Student: The target is the CSON001848 protein from Culicoides: MENNENTSSPLNTKSAVKEQLKKFYFTEKDRLDSFKHWPFDDKSPCNIAKMAEAGFFWCGNEREIDSAACFLCNKHLDGWEEEDDPWLEHSKHAPQCLFAKTGKPEGELTVEEILNIFETMLKNFVERKFTGEKMLVKKMVEQKRKELTKSMFR

The starting design is a 69-residue minibinder: NLAERFVKVLIKFLSKRFPGFRADSPHRIDGFPGEVEERVERIAEWVSERYDDEVIEEFIELLEEKEAE

How does it sit on the target?

Tutor: It has three helices, but no reliable placement on the target. Every structure and outcome we discuss is computed rather than measured.

Student: The first trial changes binder tyrosine 51 to phenylalanine, in a loop with no assignable contacts. What happens?

Tutor: The score is essentially unchanged, so the starting design stays. Removing the hydroxyl leaves the placement unresolved.

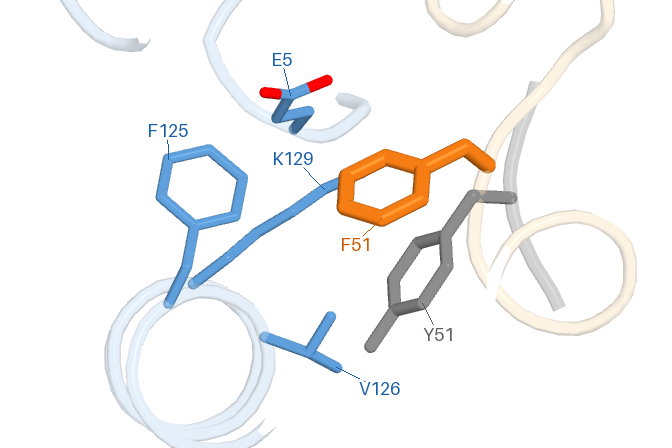
Tyrosine 51 to phenylalanine near target Phe125, Val126 and Lys129, with the old binder overlaid on the new pose (old side chain gray, new orange, target blue). Here and below, any dashes link polar atoms that lie close in one sampled model; some don't hold up in repeat predictions, and the text doesn't count them.

Student: What about leucine 62 to valine, in helix 3, also without defined partners?

Tutor: It is far superior by the score and becomes the best design so far. The binder now settles, with Val62 against target Lys18 and Leu21. Perhaps the shorter side chain lets the helices approach more closely.

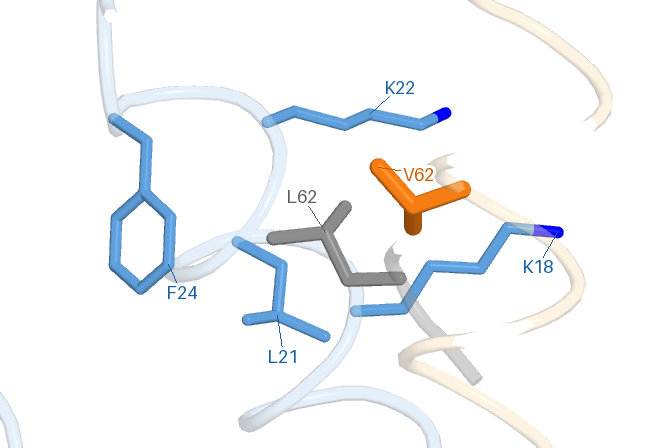
Leucine 62 to valine, with target Lys18, Leu21, Lys22 and Phe24.

Student: Keeping Val62, how does phenylalanine 59 to tyrosine fare?

Tutor: Phe59, in helix 3, rests against target Leu21, Phe24 and Leu122. The mutation is predicted to destabilize the complex greatly, and no dependable pose remains. That oily patch probably offers a buried hydroxyl no hydrogen-bond partner.

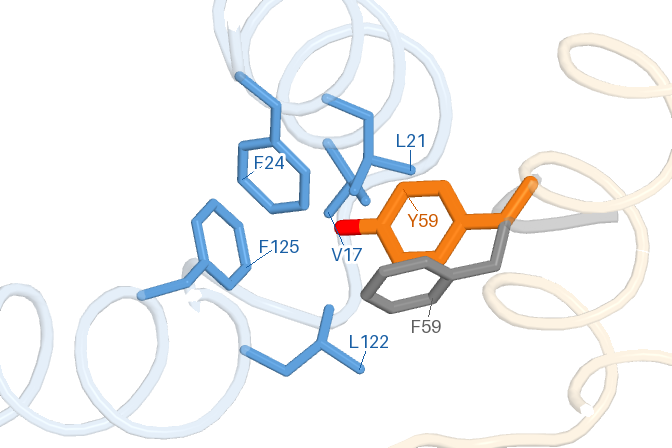
Phenylalanine 59 to tyrosine, overlaid on the earlier pose beside target Leu21, Phe24 and Leu122.

Student: And leucine 14 to tyrosine, in helix 1?

Tutor: Leu14 touches target Phe26. The calculation strongly disfavors tyrosine, and the binder's placement becomes uncertain. The larger, polar-tipped ring may not fit there.

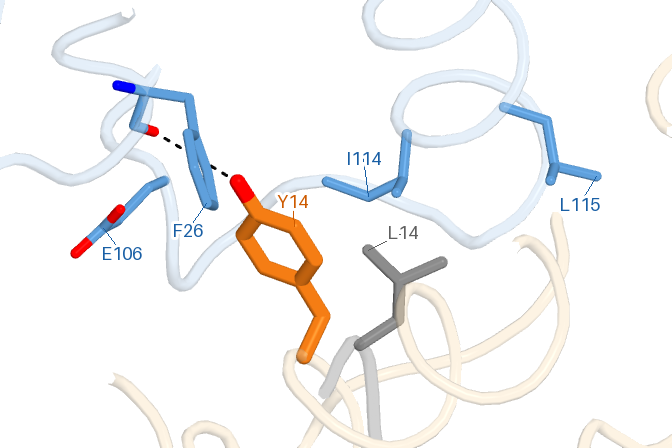
Leucine 14 to tyrosine, with target Phe26, Glu106, Ile114 and Leu115.

Student: What does glutamate 65 to arginine do?

Tutor: Glu65, in helix 3, forms a salt bridge with target Lys18. Arginine is expected to reduce affinity sharply, and leaves no clear pose. Reversing the charge likely turns attraction into repulsion.

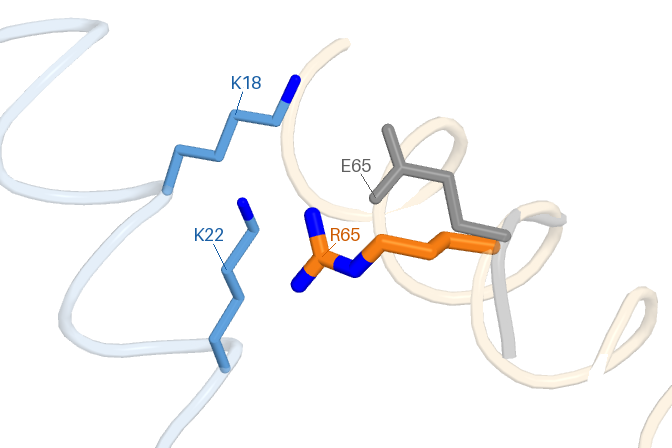
Glutamate 65 to arginine, overlaid on the earlier pose beside target Lys18 and Lys22.

Student: Suppose tryptophan 46 to glutamate comes with aspartate 52 to phenylalanine?

Tutor: Trp46, in helix 2, lies against target Lys123 and Val126, while loop residue Asp52 has no consistent partner. The pair is far inferior by the score and cannot be placed reliably. Losing tryptophan's broad surface is a plausible cause, though neither mutation is tested alone.

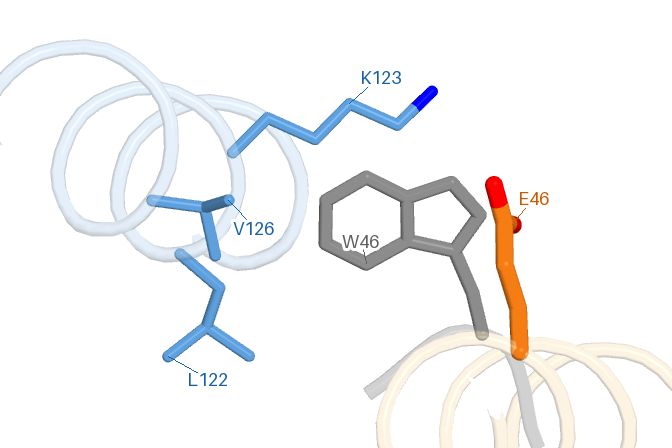
Tryptophan 46 to glutamate, overlaid on the earlier pose beside target Leu122, Lys123 and Val126.

Student: How about phenylalanine 18 to leucine?

Tutor: This loop residue meets target Phe26, Glu106 and Ile114. Leucine is strongly disfavored by the calculation, with no settled pose. Being hydrophobic seems insufficient here, so the flat ring's shape and reach may matter.

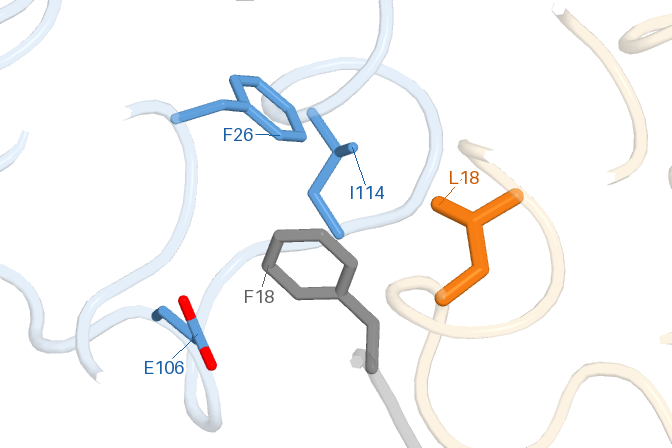
Phenylalanine 18 to leucine, with target Phe26, Glu106 and Ile114.

Student: What follows from valine 40 to threonine, in helix 2?

Tutor: Val40 only grazes target Leu115. Threonine is predicted to destabilize the complex greatly. It keeps that glancing contact. Elsewhere, binder Leu14 and Ile29 gain target Ile114 and Val111 respectively, while binder Glu58 loses target Lys18. These contacts don't explain so large an effect, but a hydroxyl might disturb the binder's own packing.

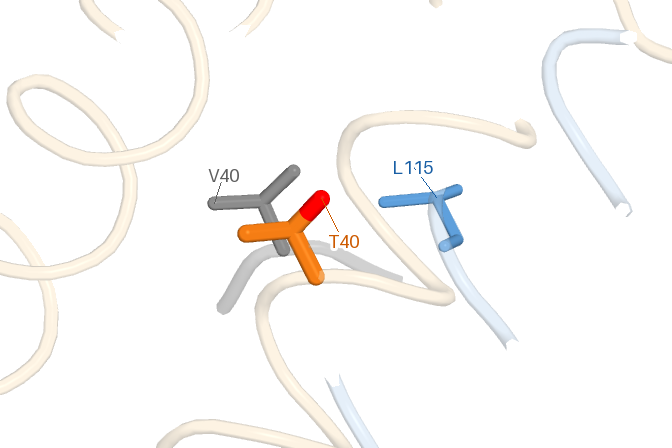
Valine 40 to threonine, with target Leu115.

Student: And arginine 28 to glutamate together with arginine 39 to glutamine?

Tutor: Loop residue Arg28 brushes target Glu112. Arg39, in helix 2, lies on target Leu115, hydrogen-bonds to Asn116 and forms a salt bridge with Glu119. Together the mutations are expected to reduce affinity greatly, and the pose becomes unreliable. Losing positive charge beside these glutamates probably hurts, although the two effects cannot be separated.

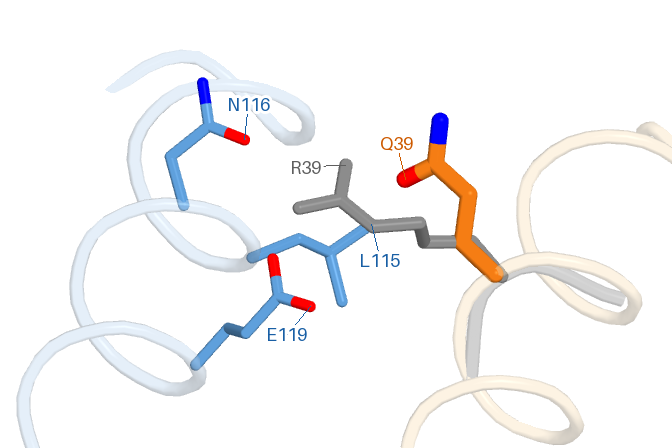
Arginine 39 to glutamine, overlaid on the earlier pose beside target Leu115, Asn116 and Glu119.

Student: What of phenylalanine 18 to aspartate, at the ring touching target Phe26, Glu106 and Ile114?

Tutor: It is far inferior by the score, with no trustworthy placement. Aspartate would remove the ring's packing and put negative charge near target Glu106. The best design so far still carries only the Val62 mutation.

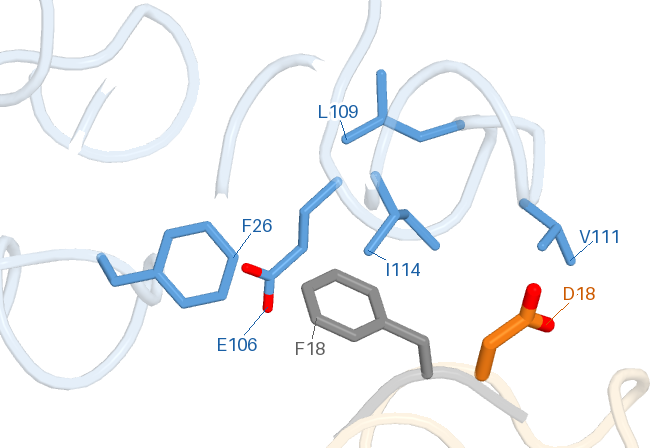
Phenylalanine 18 to aspartate, overlaid on the earlier pose beside target Phe26, Glu106 and Ile114.

Student: How does leucine 10 to isoleucine fare?

Tutor: Leu10, in helix 1, contacts target Phe118. Isoleucine is predicted to stabilize the complex and is carried forward. Its partner is the same, so the contacts don't explain the gain, though branching nearer the backbone may give a snugger fit.

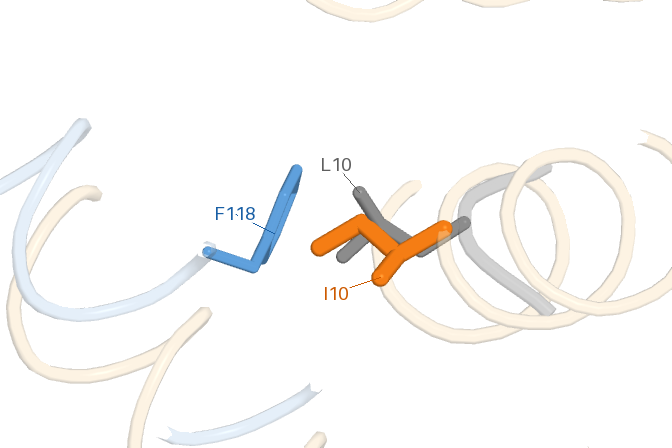
Leucine 10 to isoleucine, with target Phe118.

Student: And asparagine 1 to serine?

Tutor: Asn1, at the binder's tip, has no lasting contact with the target. The calculation shows no real preference, so asparagine stays. Serine finds no partner either, which probably accounts for the tie.

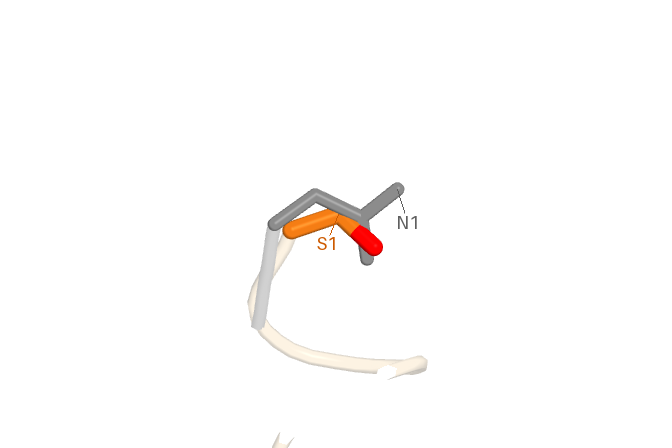
Asparagine 1 to serine, with no target residue near enough to draw.

Student: What about valine 36 to alanine with isoleucine 43 to valine, both in helix 2?

Tutor: Val36 lightly touches target Val111 and Leu115, and Ile43 leans on target Glu119. The pair is inferior by the score. The same contacts persist, so trimming either or both side chains may simply loosen the packing.

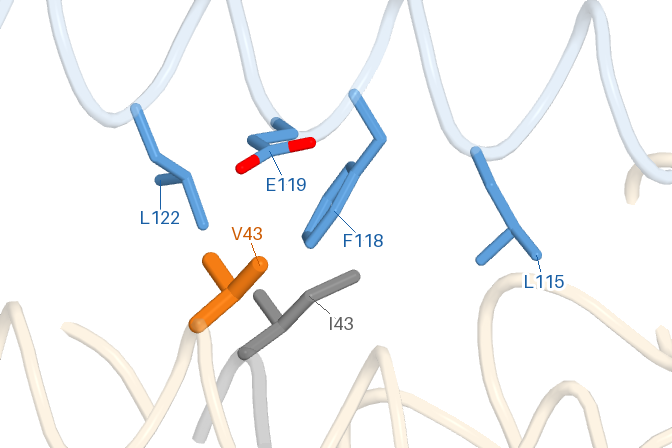
Isoleucine 43 to valine, with target Leu115, Phe118, Glu119 and Leu122.

Student: What happens with phenylalanine 18 to tyrosine plus phenylalanine 21 to tryptophan?

Tutor: In the binder's loop, Phe18 meets target Phe26, Glu106 and Ile114, and Phe21 meets target Val111, Ile114 and Leu115. The calculation strongly disfavors the combination. Tyr18 keeps those partners, while Trp21 loses Ile114. Larger rings may fit this patch poorly, but neither can be blamed individually.

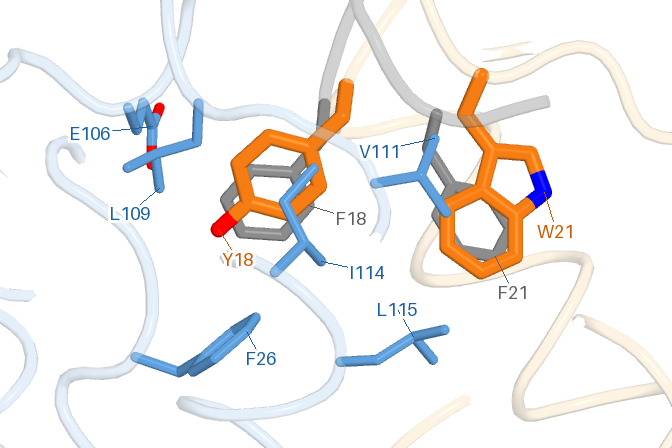
Phenylalanine 18 to tyrosine and phenylalanine 21 to tryptophan, with target Phe26, Glu106, Val111, Ile114 and Leu115.

Student: And leucine 14 to valine alongside phenylalanine 59 to leucine?

Tutor: In the best design so far, Leu14 touches target Phe26, Ile114 and Phe118, while Phe59 touches target Leu21, Phe24, Leu122 and Phe125. The mutations are expected to reduce affinity sharply. The binder shifts, leaving Val14 on target Ile114 and Leu59 on target Phe125 and Val126. Binder Phe21 also loses target Ile114 and Leu115, and binder Val55 loses target Val17. Together, the smaller side chains probably underfill the hydrophobic interface.

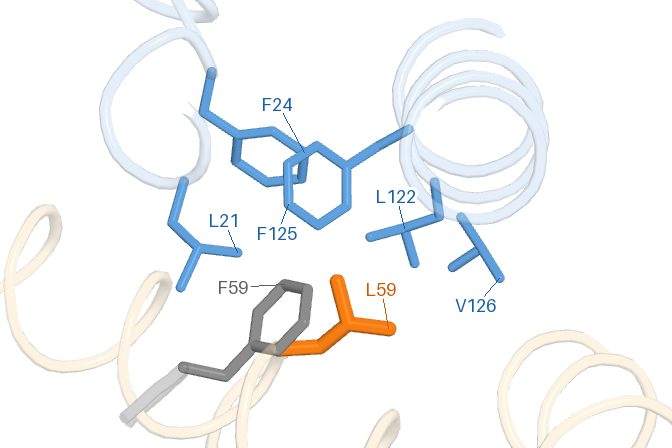
Phenylalanine 59 to leucine, with target Leu21, Phe24, Leu122, Phe125 and Val126.

Student: What does isoleucine 10 to valine do, beside target Phe118?

Tutor: It is predicted to destabilize the complex, so Ile10 stays. Val10 still reaches Phe118, and binder Leu63 joins it, but binder Val55 and Glu58 lose target Val17 and Lys18 respectively. Valine also branches near the backbone, so isoleucine's advantage seems to need both shape and volume.

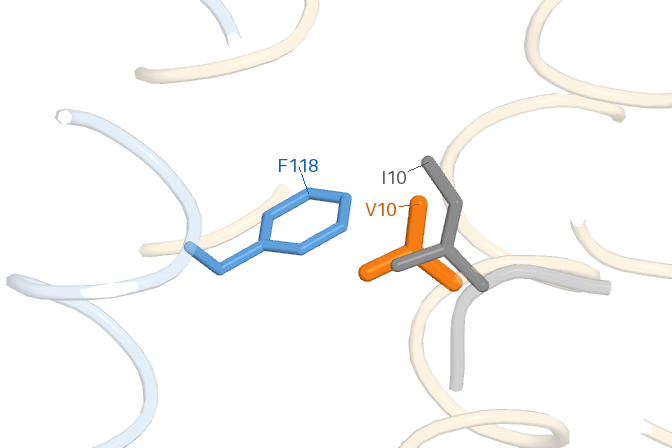
Isoleucine 10 to valine, with target Phe118.

Student: How about tyrosine 51 to leucine with valine 55 to threonine?

Tutor: Loop residue Tyr51 rests on target Val126 and Lys129, and Val55, in helix 3, on target Val17. The pair is expected to enhance affinity and joins the best design so far. Leu51 keeps tyrosine's partners and adds target Phe125, while Thr55 trades Val17 for Phe125. Binder Glu58 loses target Lys18. Better coverage of the Phe125 ring may explain the gain, though neither mutation earns separate credit.

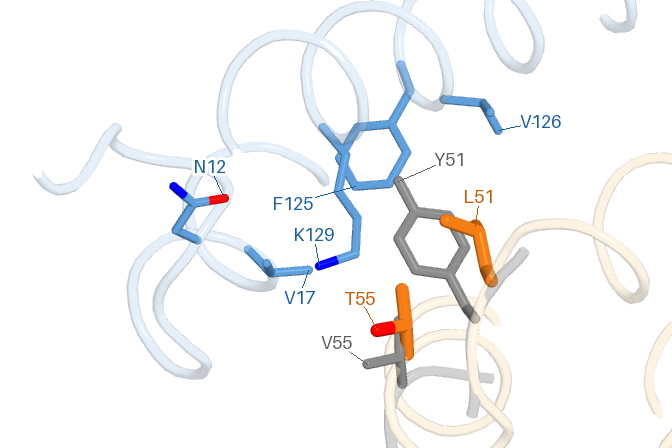
Tyrosine 51 to leucine and valine 55 to threonine, with target Val17, Phe125, Val126 and Lys129.

Student: On that design, what does phenylalanine 21 to leucine do?

Tutor: Binder Phe21 spans target Val111, Ile114 and Leu115. Leucine is disfavored by the calculation. It reaches only Val111, and binder Leu14 and Pro19 lose target Ile114 and Gly107 respectively. Phenylalanine's particular size and shape may help seat the whole loop.

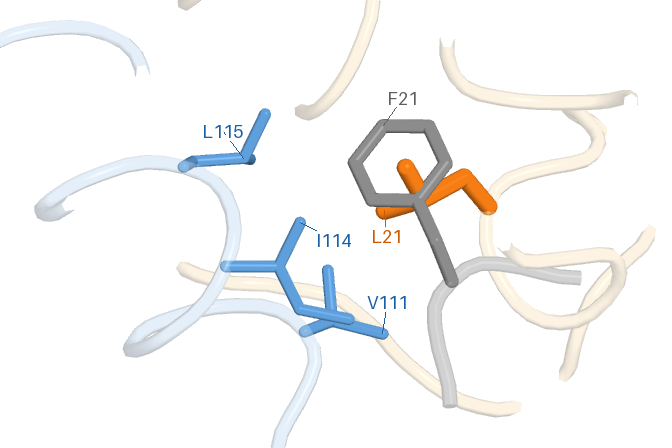
Phenylalanine 21 to leucine, with target Val111, Ile114 and Leu115.

Student: And arginine 17 to phenylalanine, in helix 1?

Tutor: Arg17 lies against target Thr27. Predicted affinity is about the same, so arginine stays. Phe17 keeps that contact, and binder Thr55 gains target Lys129. Apparently either side chain can supply the packing, with little need for charge.

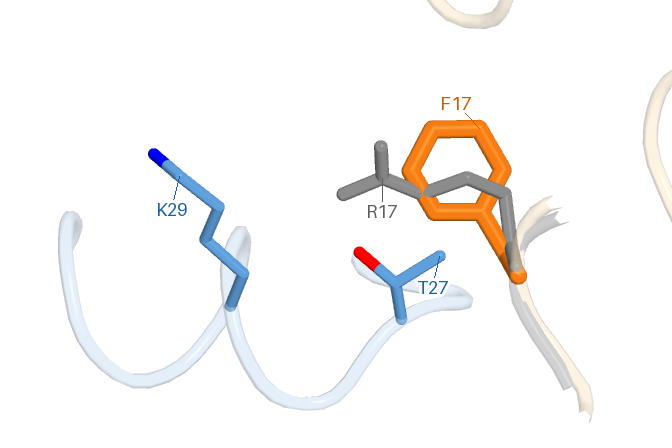
Arginine 17 to phenylalanine, with target Thr27 and Lys29.

Student: Which design is best overall?

Tutor: It combines leucine 10 to isoleucine, tyrosine 51 to leucine, valine 55 to threonine and leucine 62 to valine. It is far superior to the start by the score, and its interface is predicted with confidence.

Its sequence is: NLAERFVKVIIKFLSKRFPGFRADSPHRIDGFPGEVEERVERIAEWVSERLDDETIEEFIEVLEEKEAE

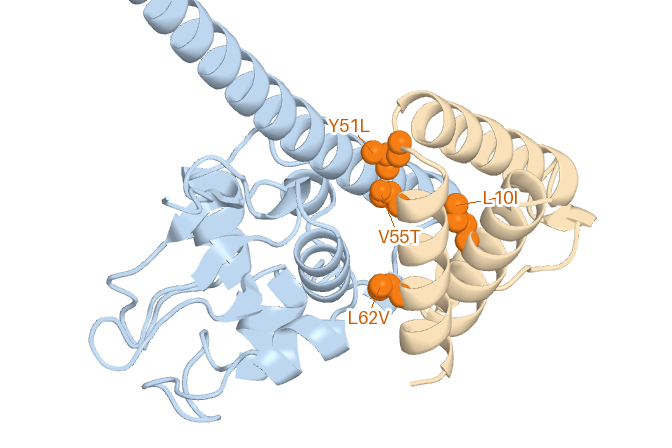
The whole final complex, with the target pale blue, the binder pale orange and side chains that differ from the start as orange spheres.

Student: So what does this target want from a binder?

Tutor: The predictions favor a closely fitted hydrophobic face. On one side, binder Ile10 and Leu14 cover target Phe118, and Leu14 joins the phenylalanines at 18 and 21 over the patch formed by target Phe26, Val111, Ile114 and Leu115. On the other, binder Phe59 sits among target Leu21, Phe24, Leu122 and Phe125, with a compact valine at 62 nearby. Binder Leu51 and Thr55 are favored as a pair around target Phe125, and binder Trp46 lays a broad ring over target Lys123 and Val126.

Around that face, the predictions favor complementary charges, with binder Arg39 facing target Glu119, and binder Glu54, Glu61 and Glu65 facing target Lys14, Lys18 and Lys22 respectively in the final model. Binder positions 1 and 17 tolerate the substitutions tried.

The calculations argue against reversing the charge at binder position 65, adding a hydroxyl at 40 or 59, putting tyrosine at 14, or shrinking Ile10, Phe18 or Phe21. Enlarging both loop rings together is also disfavored. They favor hydrophobic side chains matched to each site in size and shape, bordered by charges opposite to the target's.